# Fitting a minibinder to a DUF3297 family protein

The starting design is a 91-residue minibinder that lays its strand 1 alongside a strand of its target, a DUF3297 family protein from Siccirubricoccus. All structures and effects on binding here are computed, and none has been tested experimentally.

Target: MSDTPPDRLSADPSSPFHDAALLERGVGIRFKGVEKNNVEEYCVSEGWVRVSVGKTRDRHGRPLTMKLQGTVEPYFRDAKGE

Starting design: SNKRKFNKEMAIKALEFIKKHGPEYLDYLEEIVKSPNGVEIEGYDEEELLEEEELSLDIKARKAFIMFYLIVKESGDKEEFLKELKKVKKS

Here is the predicted structure of the unmutated complex.
Amino acid sequence: MSDTPPDRLSADPSSPFHDAALLERGVGIRFKGVEKNNVEEYCVSEGWVRVSVGKTRDRHGRPLTMKLQGTVEPYFRDAKGE
Amino acid sequence: SNKRKFNKEMAIKALEFIKKHGPEYLDYLEEIVKSPNGVEIEGYDEEELLEEEELSLDIKARKAFIMFYLIVKESGDKEEFLKELKKVKKS
């Protein structure tokens, strides 16, 4: 029954924490008790999310991101027993 | 090699620009101002902030957001920036 996303997961394909199969399942993030969109990466044990800010990229193709500290609760969107 | 020093007037101008041309950044600015431990922003090059060549409005808004972040980060007094942000969001 405890089907929970991993401690750390990244949407960036070049990240060692990327897992396309898990991401394709649909992962929702509650941050500080509130649903948070545009999450590029999170870590539960360290207590942060990284969110994309705006749509622009630098000259290396990197999006602007912002790392926010707080309680992170990832979940699979089709999970039961929440 | 000397970096330009940011000041409060530059932060206010950045905020006004963001309201007009990049309002999607306003909620993120609130996170910056309200965070007691600060936030970390990645995905920019500080040399980009010194360039003043032809830039689209969305790139200018991105730079304004980064400038505001840096000024708030260097400041020891976030209350004034929160006051200015509230004015912009209410108007």

Binder E40 and E42 pair their backbones with target K67 and T65. Helices 2 and 4 and the strand cover a hydrophobic patch formed by target V53, L64 and M66, and helix 4 also meets the target loop around T56.

Each round alters the incumbent, the best design so far. Substitutions are always in the binder, and target residues are marked as such.

## The strand edge and its surroundings

Problem 1. E40 pairs with the backbone of target K67, and G43 grazes target D58 and R62 to L64. Would E40R+G43D make a stronger or a weaker candidate?

Solution. Neither; it is predicted to be equivalent, and the incumbent stays. R40 keeps the pairing, which needs no particular side chain. D43 hydrogen-bonds to target T65, but E42 loses its backbone bond there, so gains and losses may cancel.

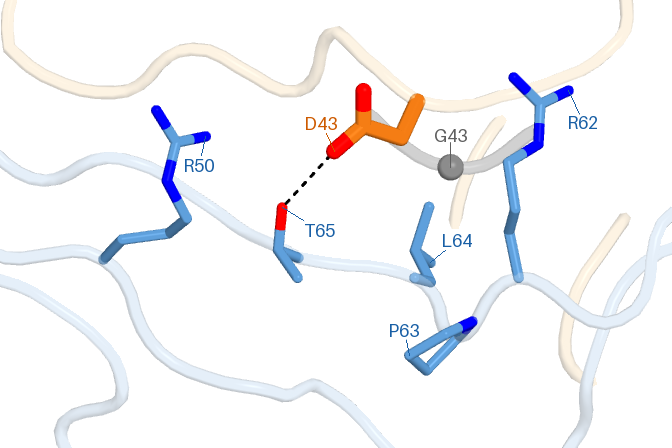
G43D near target R50, L64 and T65, with the old side chain gray, the new one orange and target residues blue. Each close-up shows one of several predicted models, with close polar atoms joined by dashes; some don't hold up in repeat predictions, and the text doesn't count them.

Problem 2. K78, in helix 5, has no steady target contact. How does K78A compare with the incumbent in affinity?

Solution. It outperforms the incumbent in the prediction and replaces it. A78 makes no steady contact either, though binder R62 gains a hydrogen bond to the backbone of target T56. Any effect is presumably indirect.

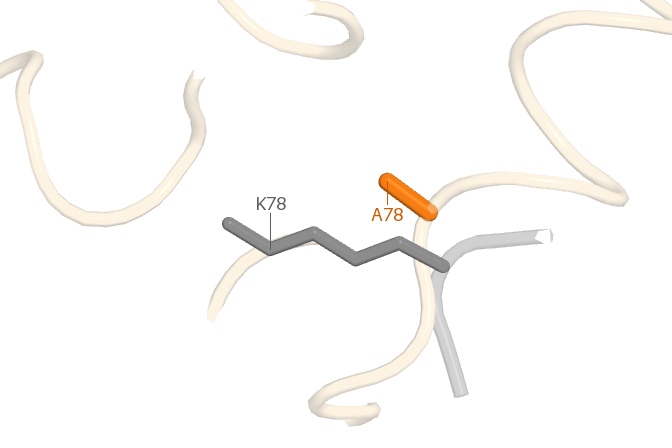
K78A, with no target residue close enough to draw.

Problem 3. E42 now forms salt bridges with target R50 and K67, while G43 skims the target loop. How would E42S+G43Y change engagement?

Solution. It weakens modelled engagement and is dropped. S42 hydrogen-bonds to target R50 and T65 but carries no charge, and Y43 only brushes target L64. Lost salt bridges, here and nearby, are a plausible cause.

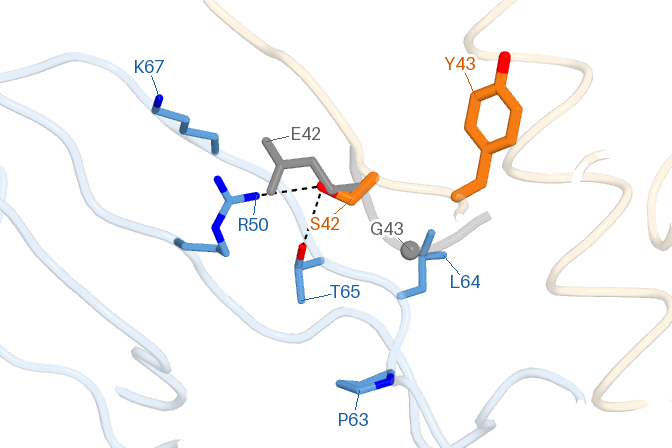
E42S+G43Y beside target R50, L64, T65 and K67.

Problem 4. N7 and S35 make no steady target contact, and binder D58 rests against target T56. Could N7S+S35N+D58S cost some grip?

Solution. No, the predicted grip tightens, and all three are carried forward. S7 and N35 remain out of contact, S58 hardly reaches target T56, and binder E48 gains a salt bridge with target R62. Removing an acid near the loop bearing target D58 may help, but no substitution is isolated.

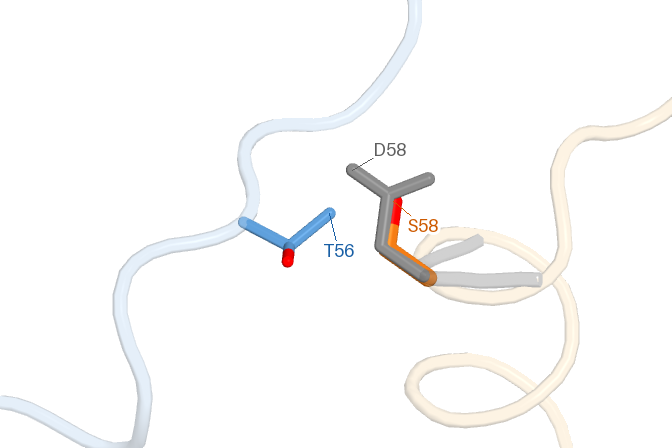
D58S beside target T56.

Problem 5. Y25 lies against target V53, and E42 bridges to target R50. Quick check on Y25N+E42Y: gain, loss or wash?

Solution. A predicted loss, so the incumbent stands. N25 only grazes the target loop. Y42 keeps the backbone pairing and leans on target K67, but gives up the salt bridge. Either the lost cover or the lost charge could be responsible.

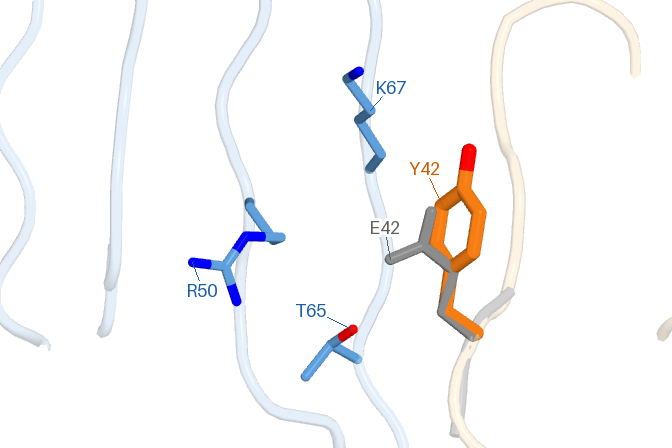
E42Y among target R50, T65 and K67.

Problem 6. I32 brushes target M66, E42 bridges to target R50, and Y44 covers target L64. What would you anticipate from I32V+E42S+Y44Q?

Solution. A large decline in predicted binding; the variant is discarded. V32 still brushes target M66, S42 offers target R50 a neutral hydrogen bond, and Q44 scarcely reaches target L64. Binder G38 also loses its backbone bond to target Q69. Giving up charge pairing and hydrophobic cover together probably compounds the cost.

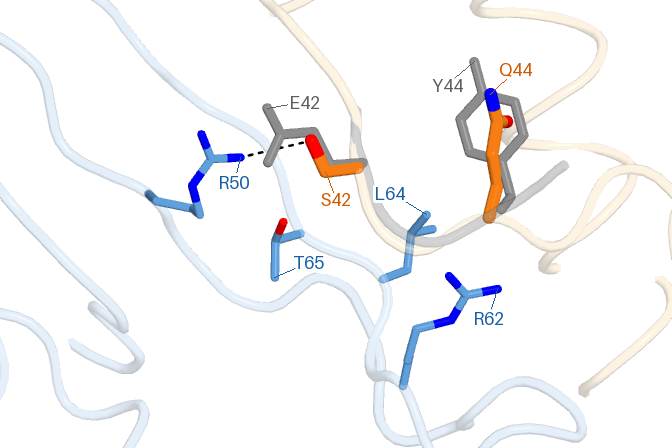
E42S+Y44Q near target R50, R62, L64 and T65.

## The hydrophobic patch and the strand beside it

Problem 7. Y28 contacts target V53 and M66 and hydrogen-bonds to the backbone of target S52. E40 pairs with target K67 through its backbone. Is Y28A+E40W a stronger or a weaker candidate?

Solution. Stronger, the model suggests, and it becomes the incumbent. A28 retains the hydrophobic contacts without the hydrogen bond. W40 keeps the pairing and lays its ring against target K67 and Q69. That added surface may explain the gain, though the two substitutions arrive together.

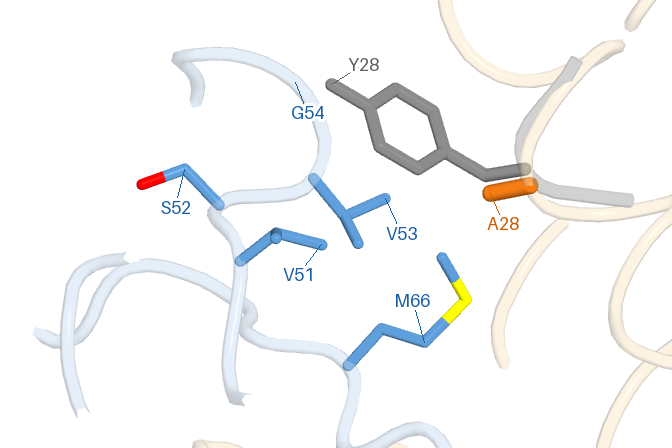
Y28A facing target S52, V53 and M66.

Problem 8. A28 touches target V53 and M66, while L70 and I71 have no steady target contact. How does A28F+L70I+I71V compare in affinity?

Solution. It closely matches the incumbent in the prediction and is not adopted. F28 adds contact with target S52, while I70 and V71 make none. Binder Y25 and V39 lose touch with target G54 and L68, respectively. Position 28 seems to tolerate a ring without needing one.

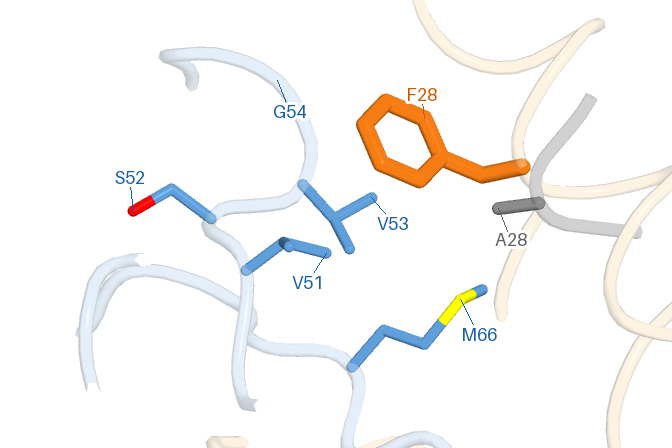
A28F facing target S52, V53 and M66.

Problem 9. G38 makes a backbone bond to target Q69, and F65 sits against target V53 and L64. How would G38A+F65D change engagement?

Solution. It greatly weakens predicted engagement and is dropped. The model finds no reliable placement, so new contacts are unknown. Burying aspartate against nonpolar side chains is probably costly, and alanine may also strain a loop shaped around glycine.

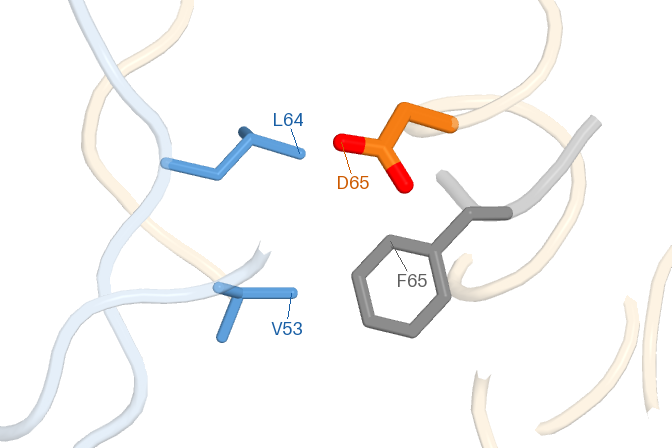
F65D, laid onto the earlier design's pose, beside target V53 and L64.

## Charged side chains and the target loop

Problem 10. E42 bridges to target R50 and K67, D45 bridges to target R62, and E48 lies near the like-charged target D58. Could E42L+D45W+E48H cost some grip?

Solution. Yes, the predicted grip loosens sharply, and the incumbent stays. No dependable pose emerges. Removing acids that face basic target residues likely outweighs any relief of repulsion at position 48.

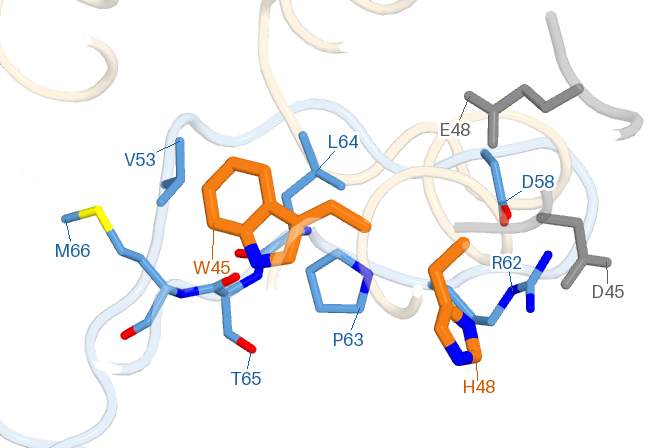
D45W+E48H, laid onto the earlier design's pose, near target D58, R62 and L64.

Problem 11. W40 lies against target K67 and Q69. Binder R62 bridges to target D58, hydrogen-bonds to the backbones of target T56 and R62, and contacts target L64. Is W40N+R62N a gain, a loss or a wash?

Solution. A computed loss, not carried forward. N40 keeps only the backbone pairing, and N62 only the contact with target L64. Both shorter side chains cover less of the target, and their shares of the loss cannot be separated.

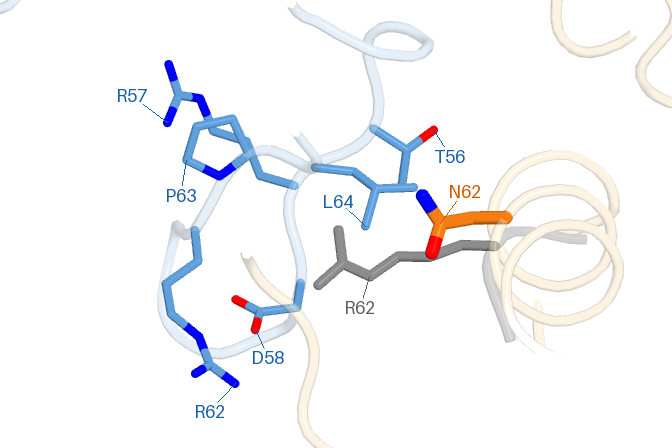
R62N near target T56, D58, R62 and L64.

Problem 12. E42 bridges to target R50 and K67, E51 to target R59, and binder R62 to target D58. What would you expect from E42R+E51R+R62Y?

Solution. A predicted decline, so nothing is kept. R42 and R51 now sit near target R50 and R59, respectively, and Y62 touches target T56 and L64 without a salt bridge. Turning attraction into repulsion is the likely problem.

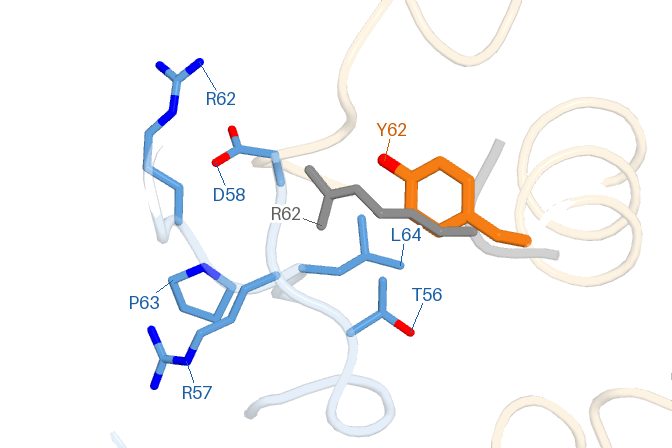
R62Y near target T56, D58 and L64.

Problem 13. E42 pairs with the backbone of target T65 and bridges to target R50 and K67. Would E42L alone make a stronger or a weaker candidate?

Solution. Far weaker, by prediction, and it is set aside. L42 preserves the backbone bond but loses the salt bridges, while binder Y44 and I59 slip off target L64 and T56. This isolates position 42 and suggests that its negative charge matters beyond the strand pairing.

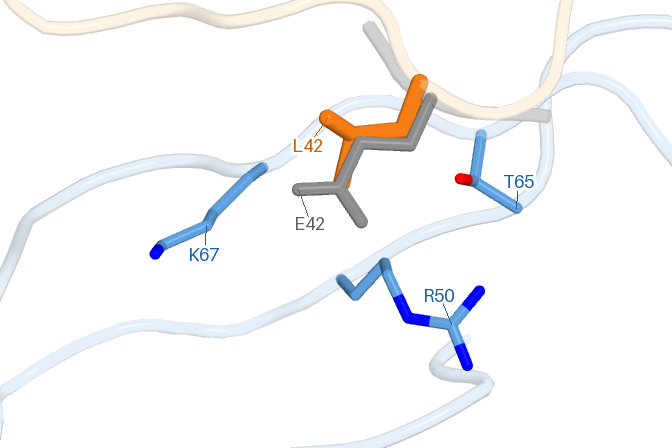
E42L among target R50, T65 and K67.

Problem 14. E24 grazes target G54, E42 bridges to target R50 and K67, and binder R62 bonds into the target loop. How does E24D+E42F+R62K compare in affinity?

Solution. It falls short of the incumbent in the model and is dropped. D24 meets target G54 and hydrogen-bonds to the backbone of target K55. F42 leans on target K67 without salt bridges, and K62 retains only target L64. The missing acid at 42 is again a likely contributor.

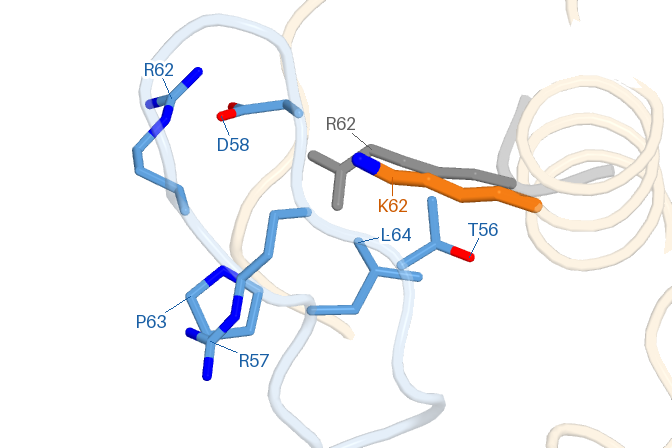
R62K near target T56, D58 and L64.

Problem 15. S58 just reaches target T56, and I59 rests against it. How would S58D+I59E change engagement?

Solution. It weakens predicted engagement, leaving the incumbent in place. Binder D58 regains contact with target T56, but E59 leaves it and merely grazes target R59. Binder R62 also loses its hold on target T56. Extra acids may suit this stretch poorly, consistent with round 4.

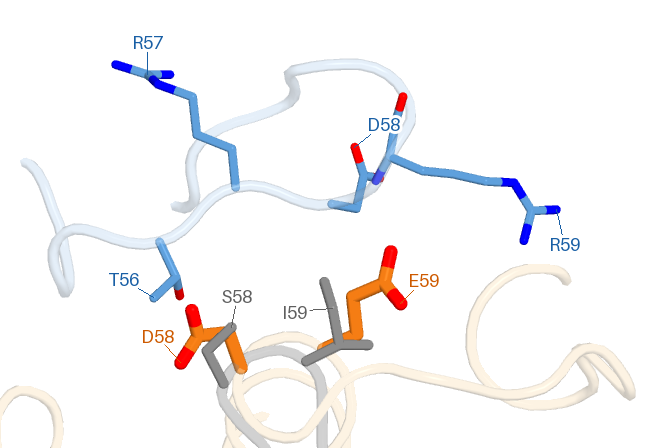
S58D+I59E near target T56, D58 and R59.

## The flanking helices

Problem 16. A64, in helix 4, has no steady target contact. Could A64L cost some grip?

Solution. No, the predicted grip stays about as before, and the incumbent is retained. L64 of the binder makes no steady contact either, so its added bulk probably has nothing to engage, despite small shifts elsewhere.

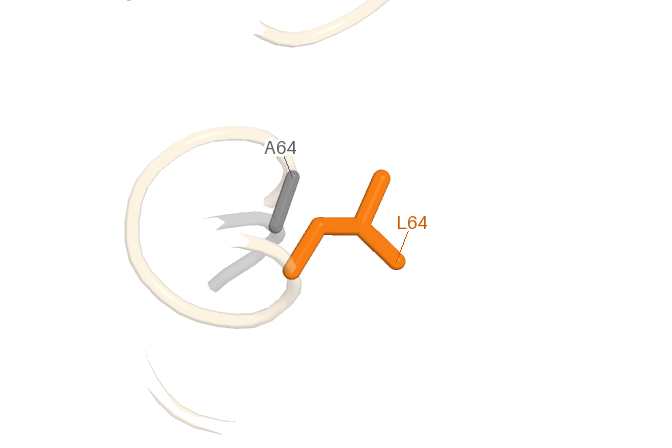
A64L, with no target residue close enough to draw.

Problem 17. E31 lies against target M66 and L68, and E53 grazes target R59. Is E31L+E53L a gain, a loss or a wash?

Solution. A large predicted loss, and it is discarded. The model cannot place the variant with confidence. Leucine might seem suited to target M66 and L68, so the contacts do not readily explain this, though losing acids near a basic surface may matter.

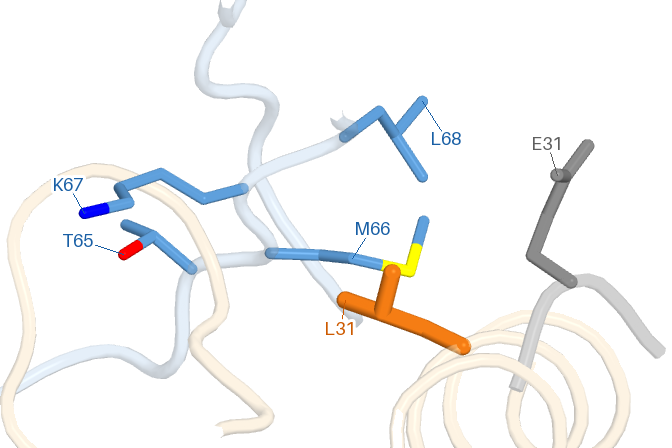
E31L, laid onto the earlier design's pose, near target M66 and L68.

Problem 18. Binder R62 bonds to target T56, D58 and R62, and both it and I66 touch target L64. What would you anticipate from R62K+I66M?

Solution. Essentially no predicted change, so the incumbent stays. K62 and M66 both contact target L64, but arginine's polar bonds are gone. Binder I41 gains contact with target L64, and D45 bridges to target R59. Arginine thus seems replaceable here, which points toward the other substitutions in round 14.

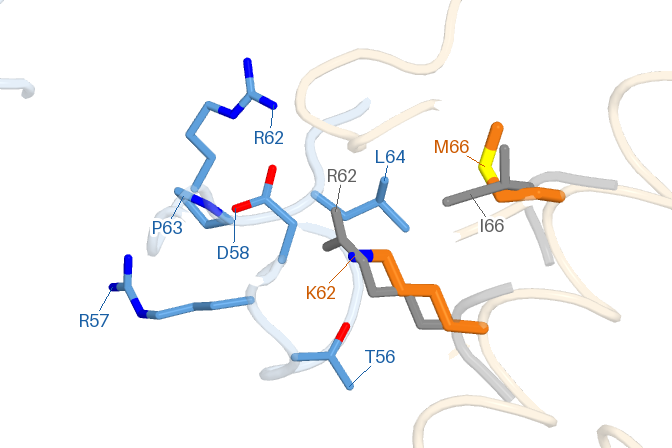
R62K+I66M near target T56, D58 and L64.

## What this target wants

The best design comes from round 7 and carries N7S+Y28A+S35N+E40W+D58S+K78A. Its predicted binding is far better than the start's, with a confidently modelled interface.

Final design: SNKRKFSKEMAIKALEFIKKHGPEYLDALEEIVKNPNGVWIEGYDEEELLEEEELSLSIKARKAFIMFYLIVKESGDAEEFLKELKKVKKS

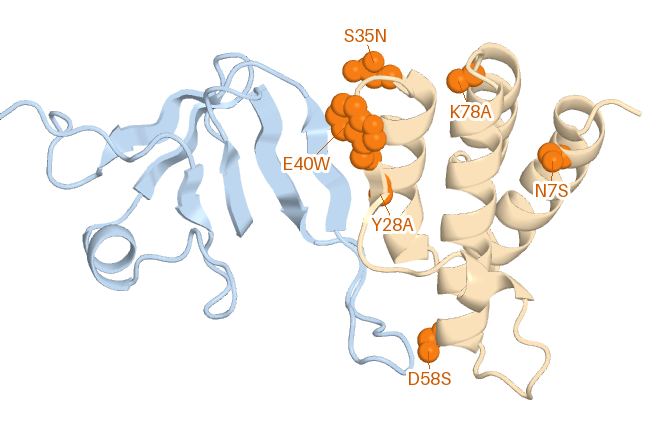
The final complex, with the target pale blue, the binder pale orange and side chains that differ from the start as orange spheres.

The predictions favor a binder that pairs its backbone at positions 38, 40 and 42 with target Q69, K67 and T65. The clearest side-chain preference is glutamate at 42, facing target R50 and K67: every variant replacing it fares worse, including the lone substitution. Tryptophan at 40 appears useful, though it is never tested alone.

The favored design covers target V53, L64 and M66 with nonpolar surface from binder Y25, A28, V39, I41, Y44, F65 and I66, and meets target T56 with I59. Position 28 appears to accept alanine or phenylalanine, and position 62 can take arginine or, at least alongside I66M, lysine.

On the weaker evidence of combined substitutions, the predictions also favor keeping binder E31, along with D45 and E51 opposite target R62 and R59. They argue against positive charges facing the target's arginines, added acids at binder 58 and 59, and polar replacements over the hydrophobic patch.